An aspartate projected from a helix of the target, a DUF3630 domain-containing protein from Shewanella, and all three complementarity-determining regions (CDRs) of a nanobody met around it. The structures and binding changes described here were all computed, and none was measured.

Target sequence: MKLLSAKLDPAALSIVIQAEVDFEQFEQFAEPLAAALDCDIRERQWGADRHQWLLNFEGSPLWLHYEFYGDICWISTDSANELDVLAFLLTLLAPHIQTA

Starting nanobody: QWQLVESGGGLVQAGGSLRLSCTASGFSISRNNLGWYRQTAGNEREWVALILSDGRTFYADSVKGRFTISRDNAKNTVYLQMNSLKPEDTAVYYCTAFDVAYYEVGGQYWGQGTPVTVSS

Folding the sequences together gives this model.
Amino acid sequence: MKLLSAKLDPAALSIVIQAEVDFEQFEQFAEPLAAALDCDIRERQWGADRHQWLLNFEGSPLWLHYEFYGDICWISTDSANELDVLAFLLTLLAPHIQTA
Amino acid sequence: QWQLVESGGGLVQAGGSLRLSCTASGFSISRNNLGWYRQTAGNEREWVALILSDGRTFYADSVKGRFTISRDNAKNTVYLQMNSLKPEDTAVYYCTAFDVAYYEVGGQYWGQGTPVTVSS
Repeated sequence: MKLLSAKLDPAALSIVIQAEVDFEQFEQFAEPLAAALDCDIRERQWGADRHQWLLNFEGSPLWLHYEFYGDICWISTDSANELDVLAFLLTLLAPHIQTA
Repeated sequence: QWQLVESGGGLVQAGGSLRLSCTASGFSISRNNLGWYRQTAGNEREWVALILSDGRTFYADSVKGRFTISRDNAKNTVYLQMNSLKPEDTAVYYCTAFDVAYYEVGGQYWGQGTPVTVSS
């Protein structure tokens, strides 16, 4: 997969991602993304207008979100204690960012 | 100028040990997350070990139980102790530093790399 951008938003406890995502074939985006983050995929939840996958990085749970109508993708954690894990994961995304 | 300088690489036989060092200048490592990556010819860099500013450590599956990351804030240095080395550990090893103040990709510091060759 290729990303347009990735940014850490500490107040939202999230990495905010801009990318071209196929909602109906979300796994084509999400599976390579989880591999790039060295994460295991624990759960795959979805509805009419969103995907929510539970990822695991070395015992730290993370949620991958995509909302279709907003075209919004982000990876969140439940705790500010995991912000440094998100910062590390952001470093793993660097090779996947499209060059401006 | 902020720099990371790796040292301690070299040639070692399989089953042997090496200790890599990475010394920072121009900034303090005490508030940073620190890590080691490695790169083999024709491949992308892969993470090896991570030590967070809160002291937690993480290791890639391929090195768990064999490698140990540590830091000495007084010497502004991070270490990678590599034991039970295997030929597949052959790579250039890079040190990196970053913190949560990096909101966008590309804000981490990198060293120049130190080559490690493990012969069978």

With each chain numbered sequentially, rather than by an antibody convention, that aspartate was D84. Beside it, CDR2 faced the target's loop residues N81 and E82. The nanobody framework lay against target F57, F88 and L92, while CDR3 ran from the helix to the strand bearing target K7 and L8. Each variant was made from the best design so far, called the parent.

## Positions 52 and 56

The first variant combined L to I at position 52 with R to T at position 56, both in CDR2. L52 had rested on target D84, while R56 had formed a hydrogen bond to the target's N81 backbone and a salt bridge to its E82. The variant was predicted to bind far more weakly than the parent. No reliable complex emerged. Loss of the arginine's polar contacts was a plausible cause, although the pairing isolated neither substitution.

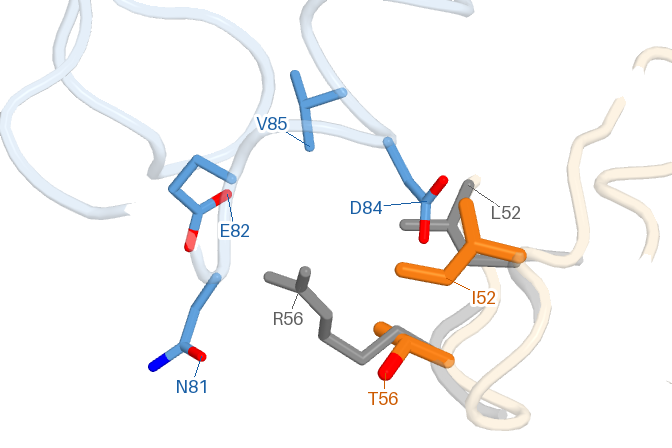
L to I at position 52 and R to T at position 56, overlaid on the parent's pose near target N81, E82, D84 and V85, with old side chains gray, new ones orange and target residues blue. Each close-up shows one of several predicted models, with close polar atoms joined by dashes; a bond that most other predictions lack is treated as absent in the text.

## Position 103

Y to T at position 103 replaced a CDR3 ring that touched target P10, at a residue bonded backbone to backbone with target L8. The predicted effect was favorable, and the variant became the parent. T103 kept both interactions and also nestled against L8, suggesting that a smaller, branched side chain fitted the strand better.

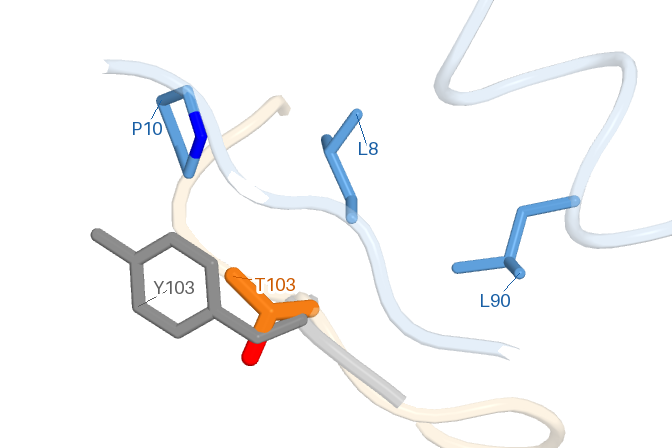
Y to T at position 103, beside target L8, P10 and L90.

## Position 33

N to I at position 33 replaced a CDR1 amide that touched and hydrogen-bonded to target D84. Modelled binding was weaker than the parent's. Isoleucine still met D84 but offered its carboxylate no hydrogen bond, which probably explained the loss.

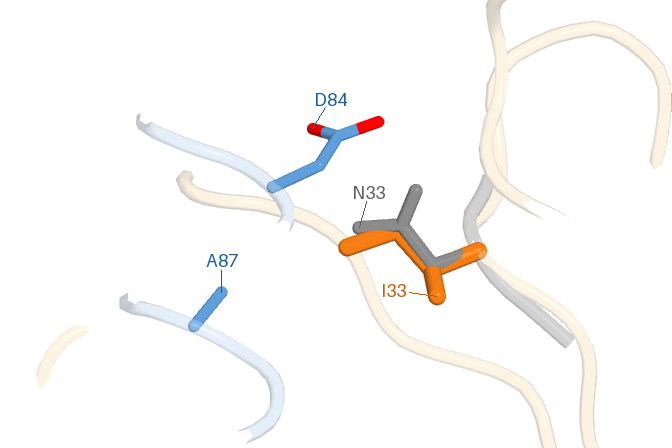
N to I at position 33, beside target D84 and A87.

## Positions 54 and 105

D to H at position 54 accompanied V to L at position 105. In CDR2, D54 had grazed target N81, and in CDR3, V105 had sat among target L90, A94 and I97. Applied to the parent, the pair strongly disfavored predicted binding. L105 kept those neighbors and H54 brushed target D84, but binder S53 and R56 lost their hydrogen bonds to the target. Either substitution might have shifted CDR2.

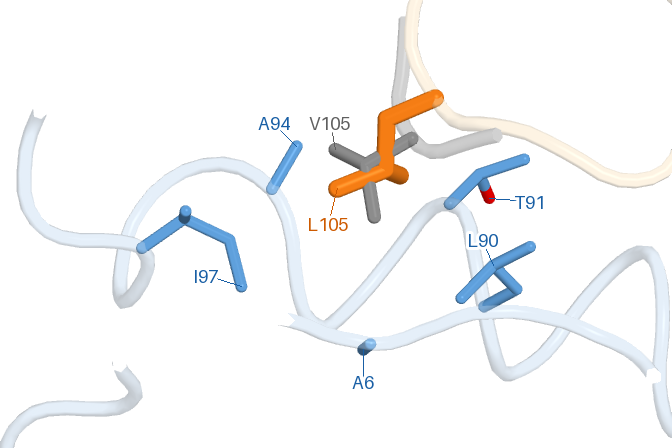
V to L at position 105, among target A6, L90, A94 and I97.

## Position 98

F to H at position 98 altered a CDR3 ring lying against target A87, F88 and T91. Afterward, the target was expected to be bound better than by the parent, and the substitution was retained. H98 touched A87 and T91 but no longer F88. Binder W47 gained contact with target E58, and binder L52 with target V85. Binder N33 moved its hydrogen bond to the target's D84 backbone, while binder Y37 lost its bond to T91. The smaller ring may have let the interface settle differently.

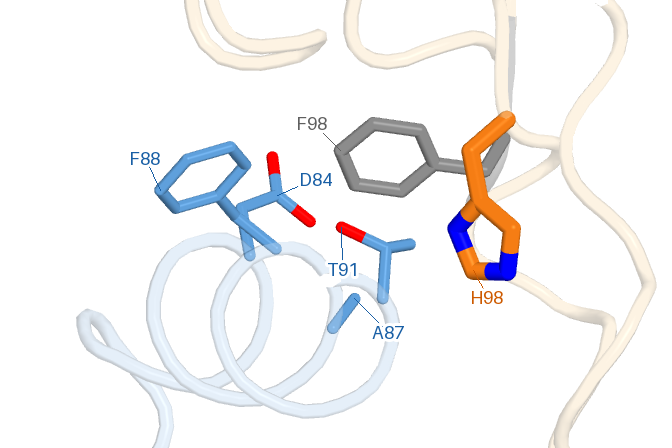
F to H at position 98, beside target A87, F88 and T91.

## Position 105

V to P at position 105 replaced a valine now surrounded by target A6, L90, A94 and I97. Relative to the parent, the prediction was highly unfavorable. The variant could not be placed with confidence, perhaps because proline's constrained backbone kept CDR3 from reaching this hydrophobic patch.

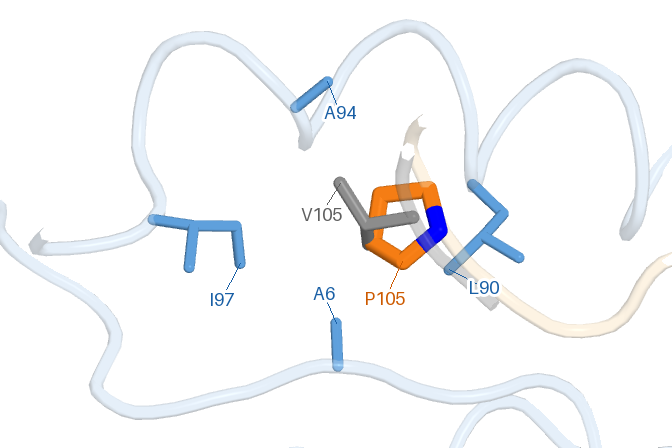
V to P at position 105, with target A6, L90, A94 and I97.

## Positions 56 and 102

R to S at position 56 was paired with Y to W at position 102. R56 had engaged target N81 and E82, whereas Y102 in CDR3 had scarcely reached target L90. This variant was expected to bind much more weakly than the parent. It gave no dependable structure, and the pair alone could not show which substitution was responsible.

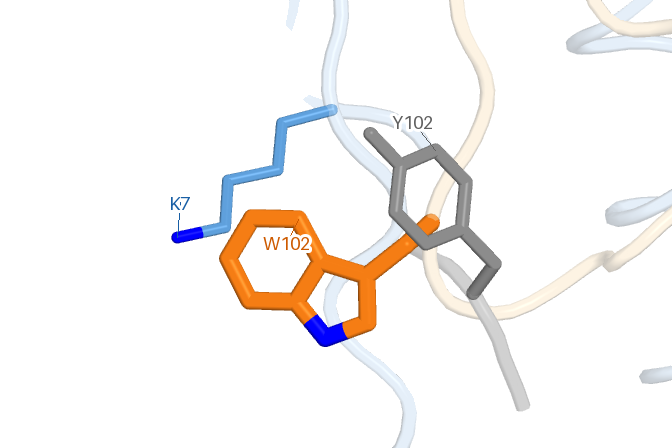
Y to W at position 102, overlaid on the parent's pose near target K7.

## Position 56

R to S at position 56 was then made alone, replacing the partner of target N81 and E82. Its computed effect on the parent's binding was strongly unfavorable. Again no reliable complex formed, so this substitution sufficed without the tryptophan. Serine presumably lacked both the reach and the charge to hold that loop.

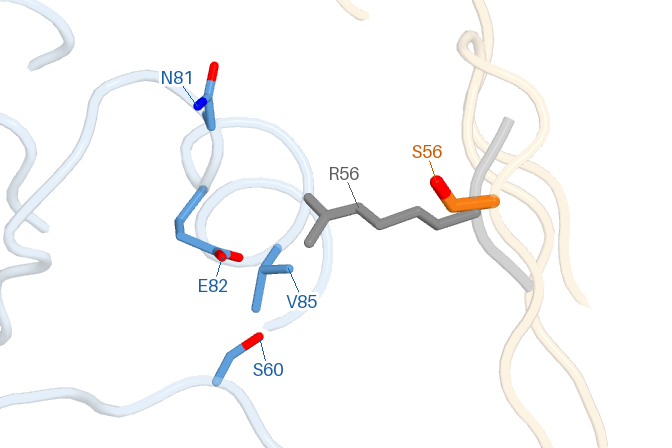
R to S at position 56, overlaid on the parent's pose near target S60, N81, E82 and V85.

## Position 100

V to G at position 100 removed a CDR3 side chain resting on target A87. Predicted binding was far weaker than the parent's. Glycine only skimmed target L8, D84 and A87, and the contacts recently gained by binder W47 and L52 disappeared. Lost packing and a looser loop were both plausible causes.

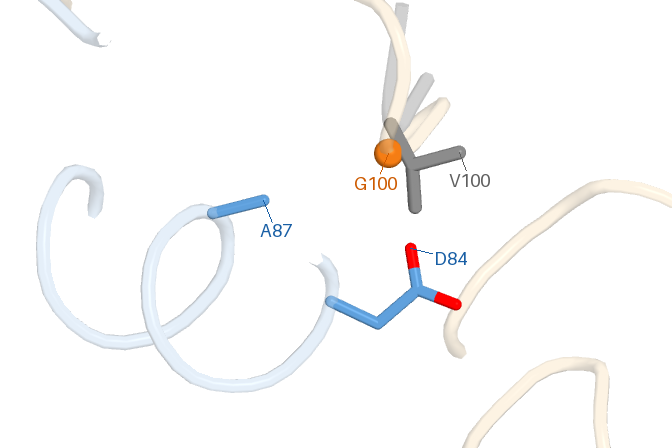
V to G at position 100, beside target D84 and A87.

## Serine at position 103

T to S at position 103 took a methyl group from a residue touching target L8 and P10. In the parent, this change sharply disfavored modelled binding. S103 kept the backbone pairing, added a hydrogen bond to the L8 backbone and touched target K7, but lost P10. The extra bond apparently could not replace the nonpolar contact.

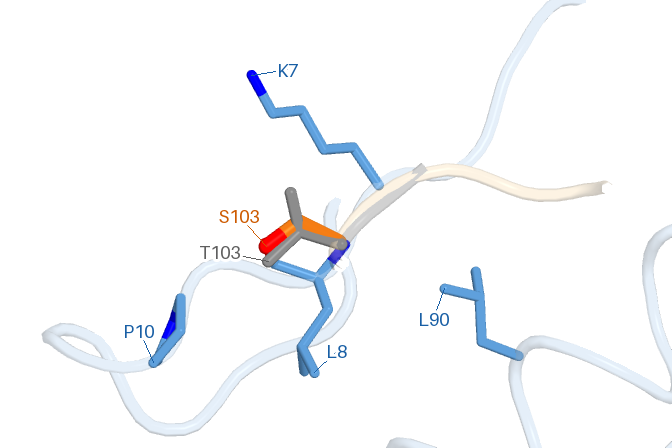
T to S at position 103, beside target K7, L8 and P10.

## Position 104

E to D at position 104 shortened a CDR3 side chain that lay along target K7 and formed a salt bridge with it. The target was then predicted to be bound less well than by the parent. D104 retained the salt bridge without the packing, suggesting that length mattered even when charge was conserved.

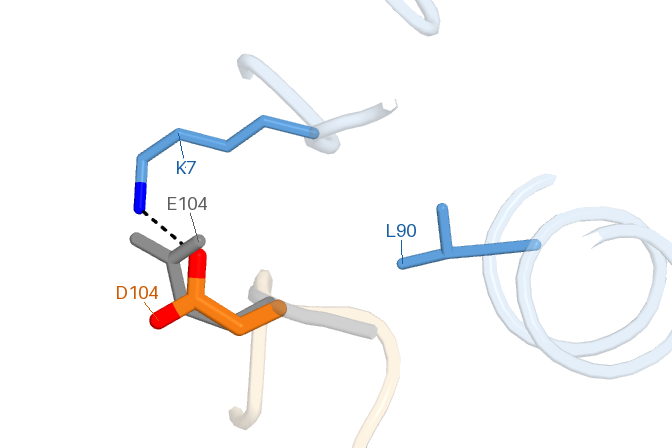
E to D at position 104, beside target K7 and L90.

## Positions 52 and 53

L to F at position 52 came with S to T at position 53. L52 had touched target D84 and V85, and S53 had hydrogen-bonded to D84. The computed outcome was favorable, and this variant became the parent. F52 additionally reached target F88, while T53 kept the hydrogen bond and added packing and a backbone hydrogen bond to D84. A close approach between like charges, binder D61 and target E58, also vanished. Fuller coverage of the helix probably helped, though neither substitution could be credited alone.

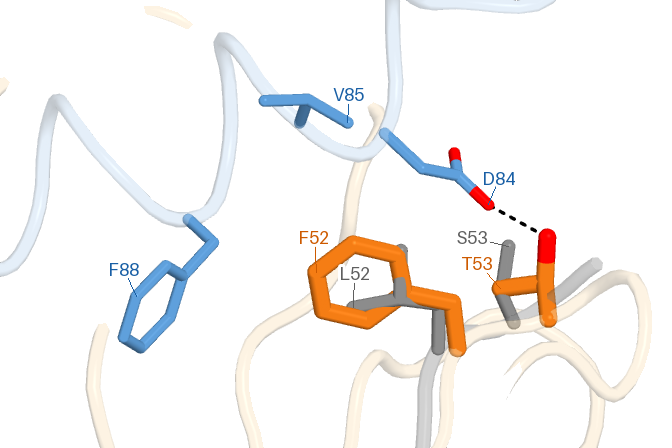
L to F at position 52 and S to T at position 53, beside target D84, V85 and F88.

## Positions 52 and 56 revisited

F to L at position 52 was combined with R to K at position 56. F52 had covered target D84, V85 and F88, and R56 had held target N81 and E82. The variant was predicted to bind far more weakly than the parent. L52 reached only D84, and K56 grazed N81 without a salt bridge. Lysine seemed a poor replacement for the guanidinium group, but loss of the ring may also have contributed.

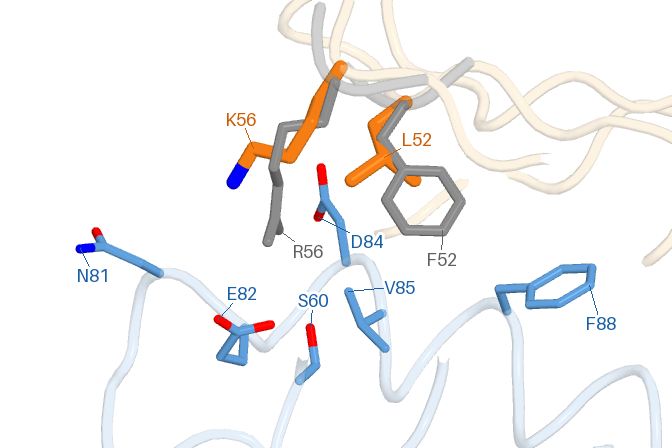
F to L at position 52 and R to K at position 56, beside target N81, E82, D84, V85 and F88.

## Leucine at position 103

T to L at position 103 enlarged a residue now touching target K7, L8 and P10. The predicted effect was negligible, and the parent was kept. L103 preserved the backbone pairing and touched both L8 and P10, implying that this packing mattered more than threonine's hydroxyl.

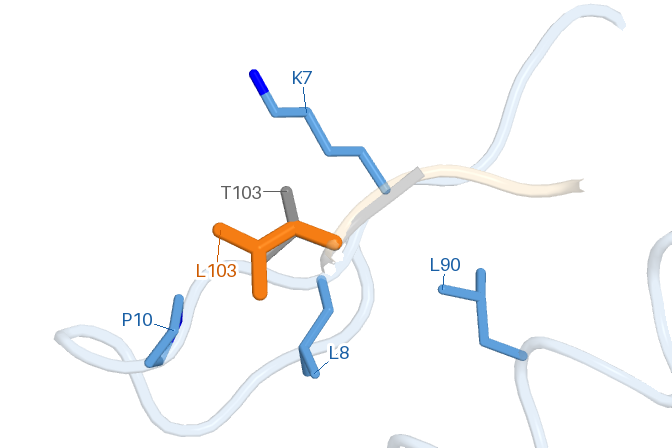
T to L at position 103, beside target K7, L8 and P10.

## Glutamate at position 100

V to E at position 100 put a charge where valine had met target A87. Computed binding was much weaker than the parent's. E100 lay close to target D84, and binder N33 and T53 each lost a hydrogen bond to that residue. Repulsion between carboxylates was the likely cause.

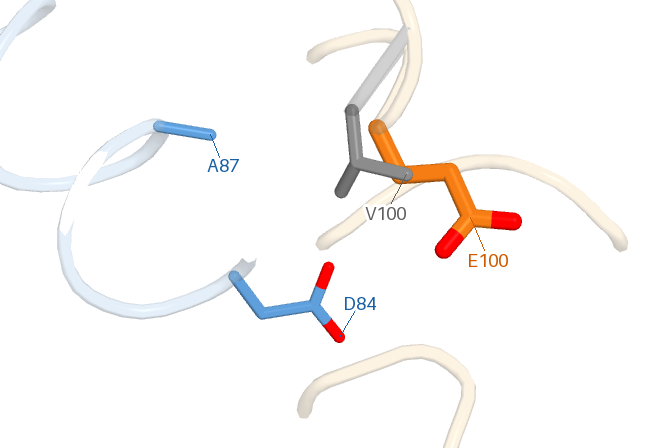
V to E at position 100, beside target D84 and A87.

## Positions 58 and 104

F to Y at position 58 accompanied E to I at position 104. In CDR2, F58 had leaned on target E58, while binder E104 had paired with target K7. Applied to the parent, the substitutions strongly disfavored predicted binding. Both new residues kept their packing partners, but the salt bridge was gone. That loss was the likelier cause, although the added hydroxyl could not be excluded.

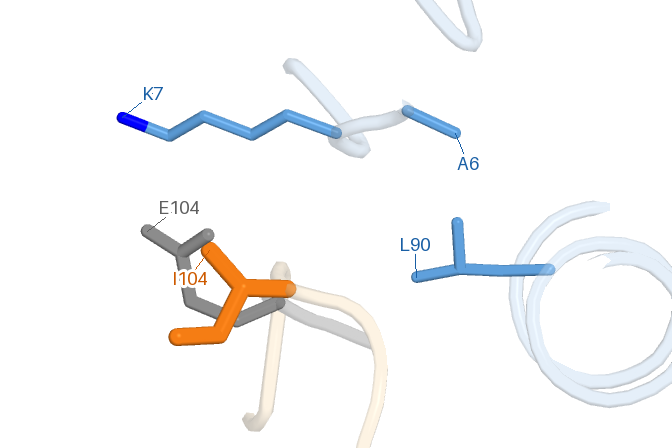
E to I at position 104, beside target A6, K7 and L90.

## Position 33 revisited

N to I at position 33 was repeated in a parent whose asparagine bonded to the backbone of target D84. The target was expected to be bound about as well as by the parent, which was retained. I33 touched target D84, A87 and F88. This broader packing may have offset a lost bond to the backbone, whereas the earlier variant had given up a bond to the carboxylate.

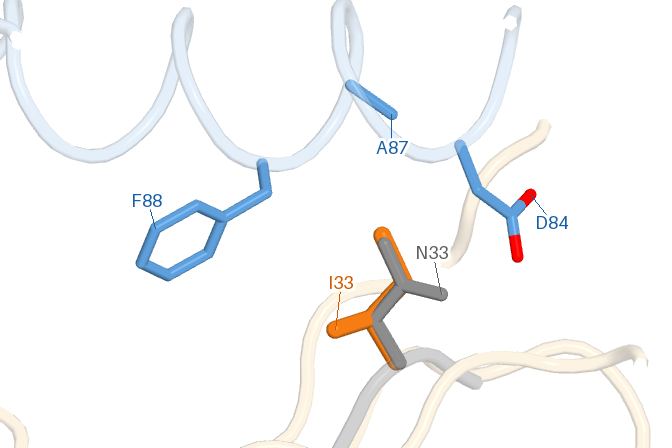
N to I at position 33, beside target D84, A87 and F88.

## Methionine at position 33

N to M at position 33 replaced the same partner of the target's D84 backbone. Against the parent, the prediction was highly unfavorable. M33 touched the same residues as isoleucine had, but binder H98 and V100 lost target A87, and binder T53 lost its backbone hydrogen bond to D84. The longer side chain may have crowded its neighbors off the helix.

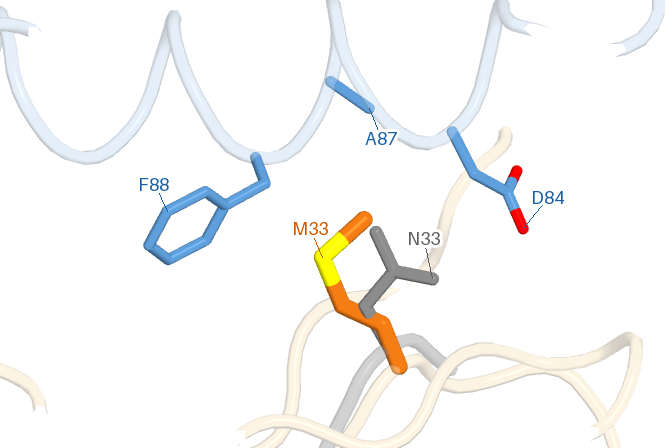
N to M at position 33, beside target D84, A87 and F88.

## Requirements of the site

The best design carried L to F at position 52, S to T at position 53, F to H at position 98 and Y to T at position 103. It was predicted to bind far better than the starting nanobody, with a confidently modelled interface.

Final nanobody: QWQLVESGGGLVQAGGSLRLSCTASGFSISRNNLGWYRQTAGNEREWVALIFTDGRTFYADSVKGRFTISRDNAKNTVYLQMNSLKPEDTAVYYCTAHDVAYTEVGGQYWGQGTPVTVSS

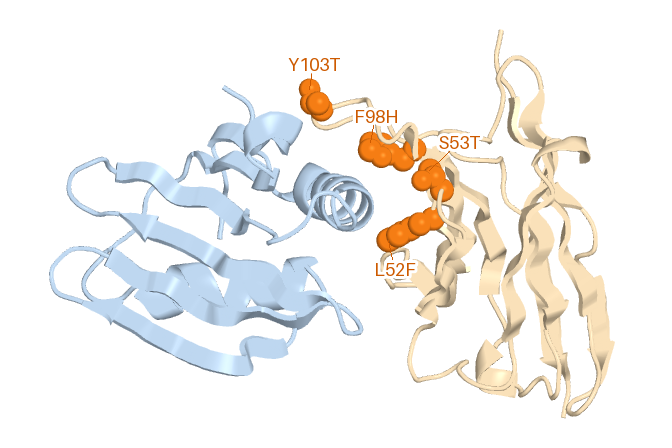
The whole final complex, with the target pale blue, the binder pale orange and side chains that differ from the start as orange spheres.

The predictions favored a binder that surrounded target D84 with hydrogen-bond partners and covered the adjoining helix. On the binder, this meant F52 together with T53, histidine at position 98, valine at 100, and asparagine at 33, where isoleucine was tolerated only in the later parent. Framework W47 and L50 also covered target F88 but were never varied. Salt bridges flanked this center, from binder R56 to target E82 and from binder E104 to target K7. Toward the strand, the predictions preferred threonine or leucine at binder position 103, spanning target L8 and P10, and valine at 105 in the hydrophobic patch.

They disfavored every variant lacking R56, as well as methionine at binder position 33, glycine or glutamate at 100, serine at 103, aspartate at 104 and proline at 105. Isoleucine at 104 and leucine at 105 also fared poorly, although each was tested only alongside another substitution.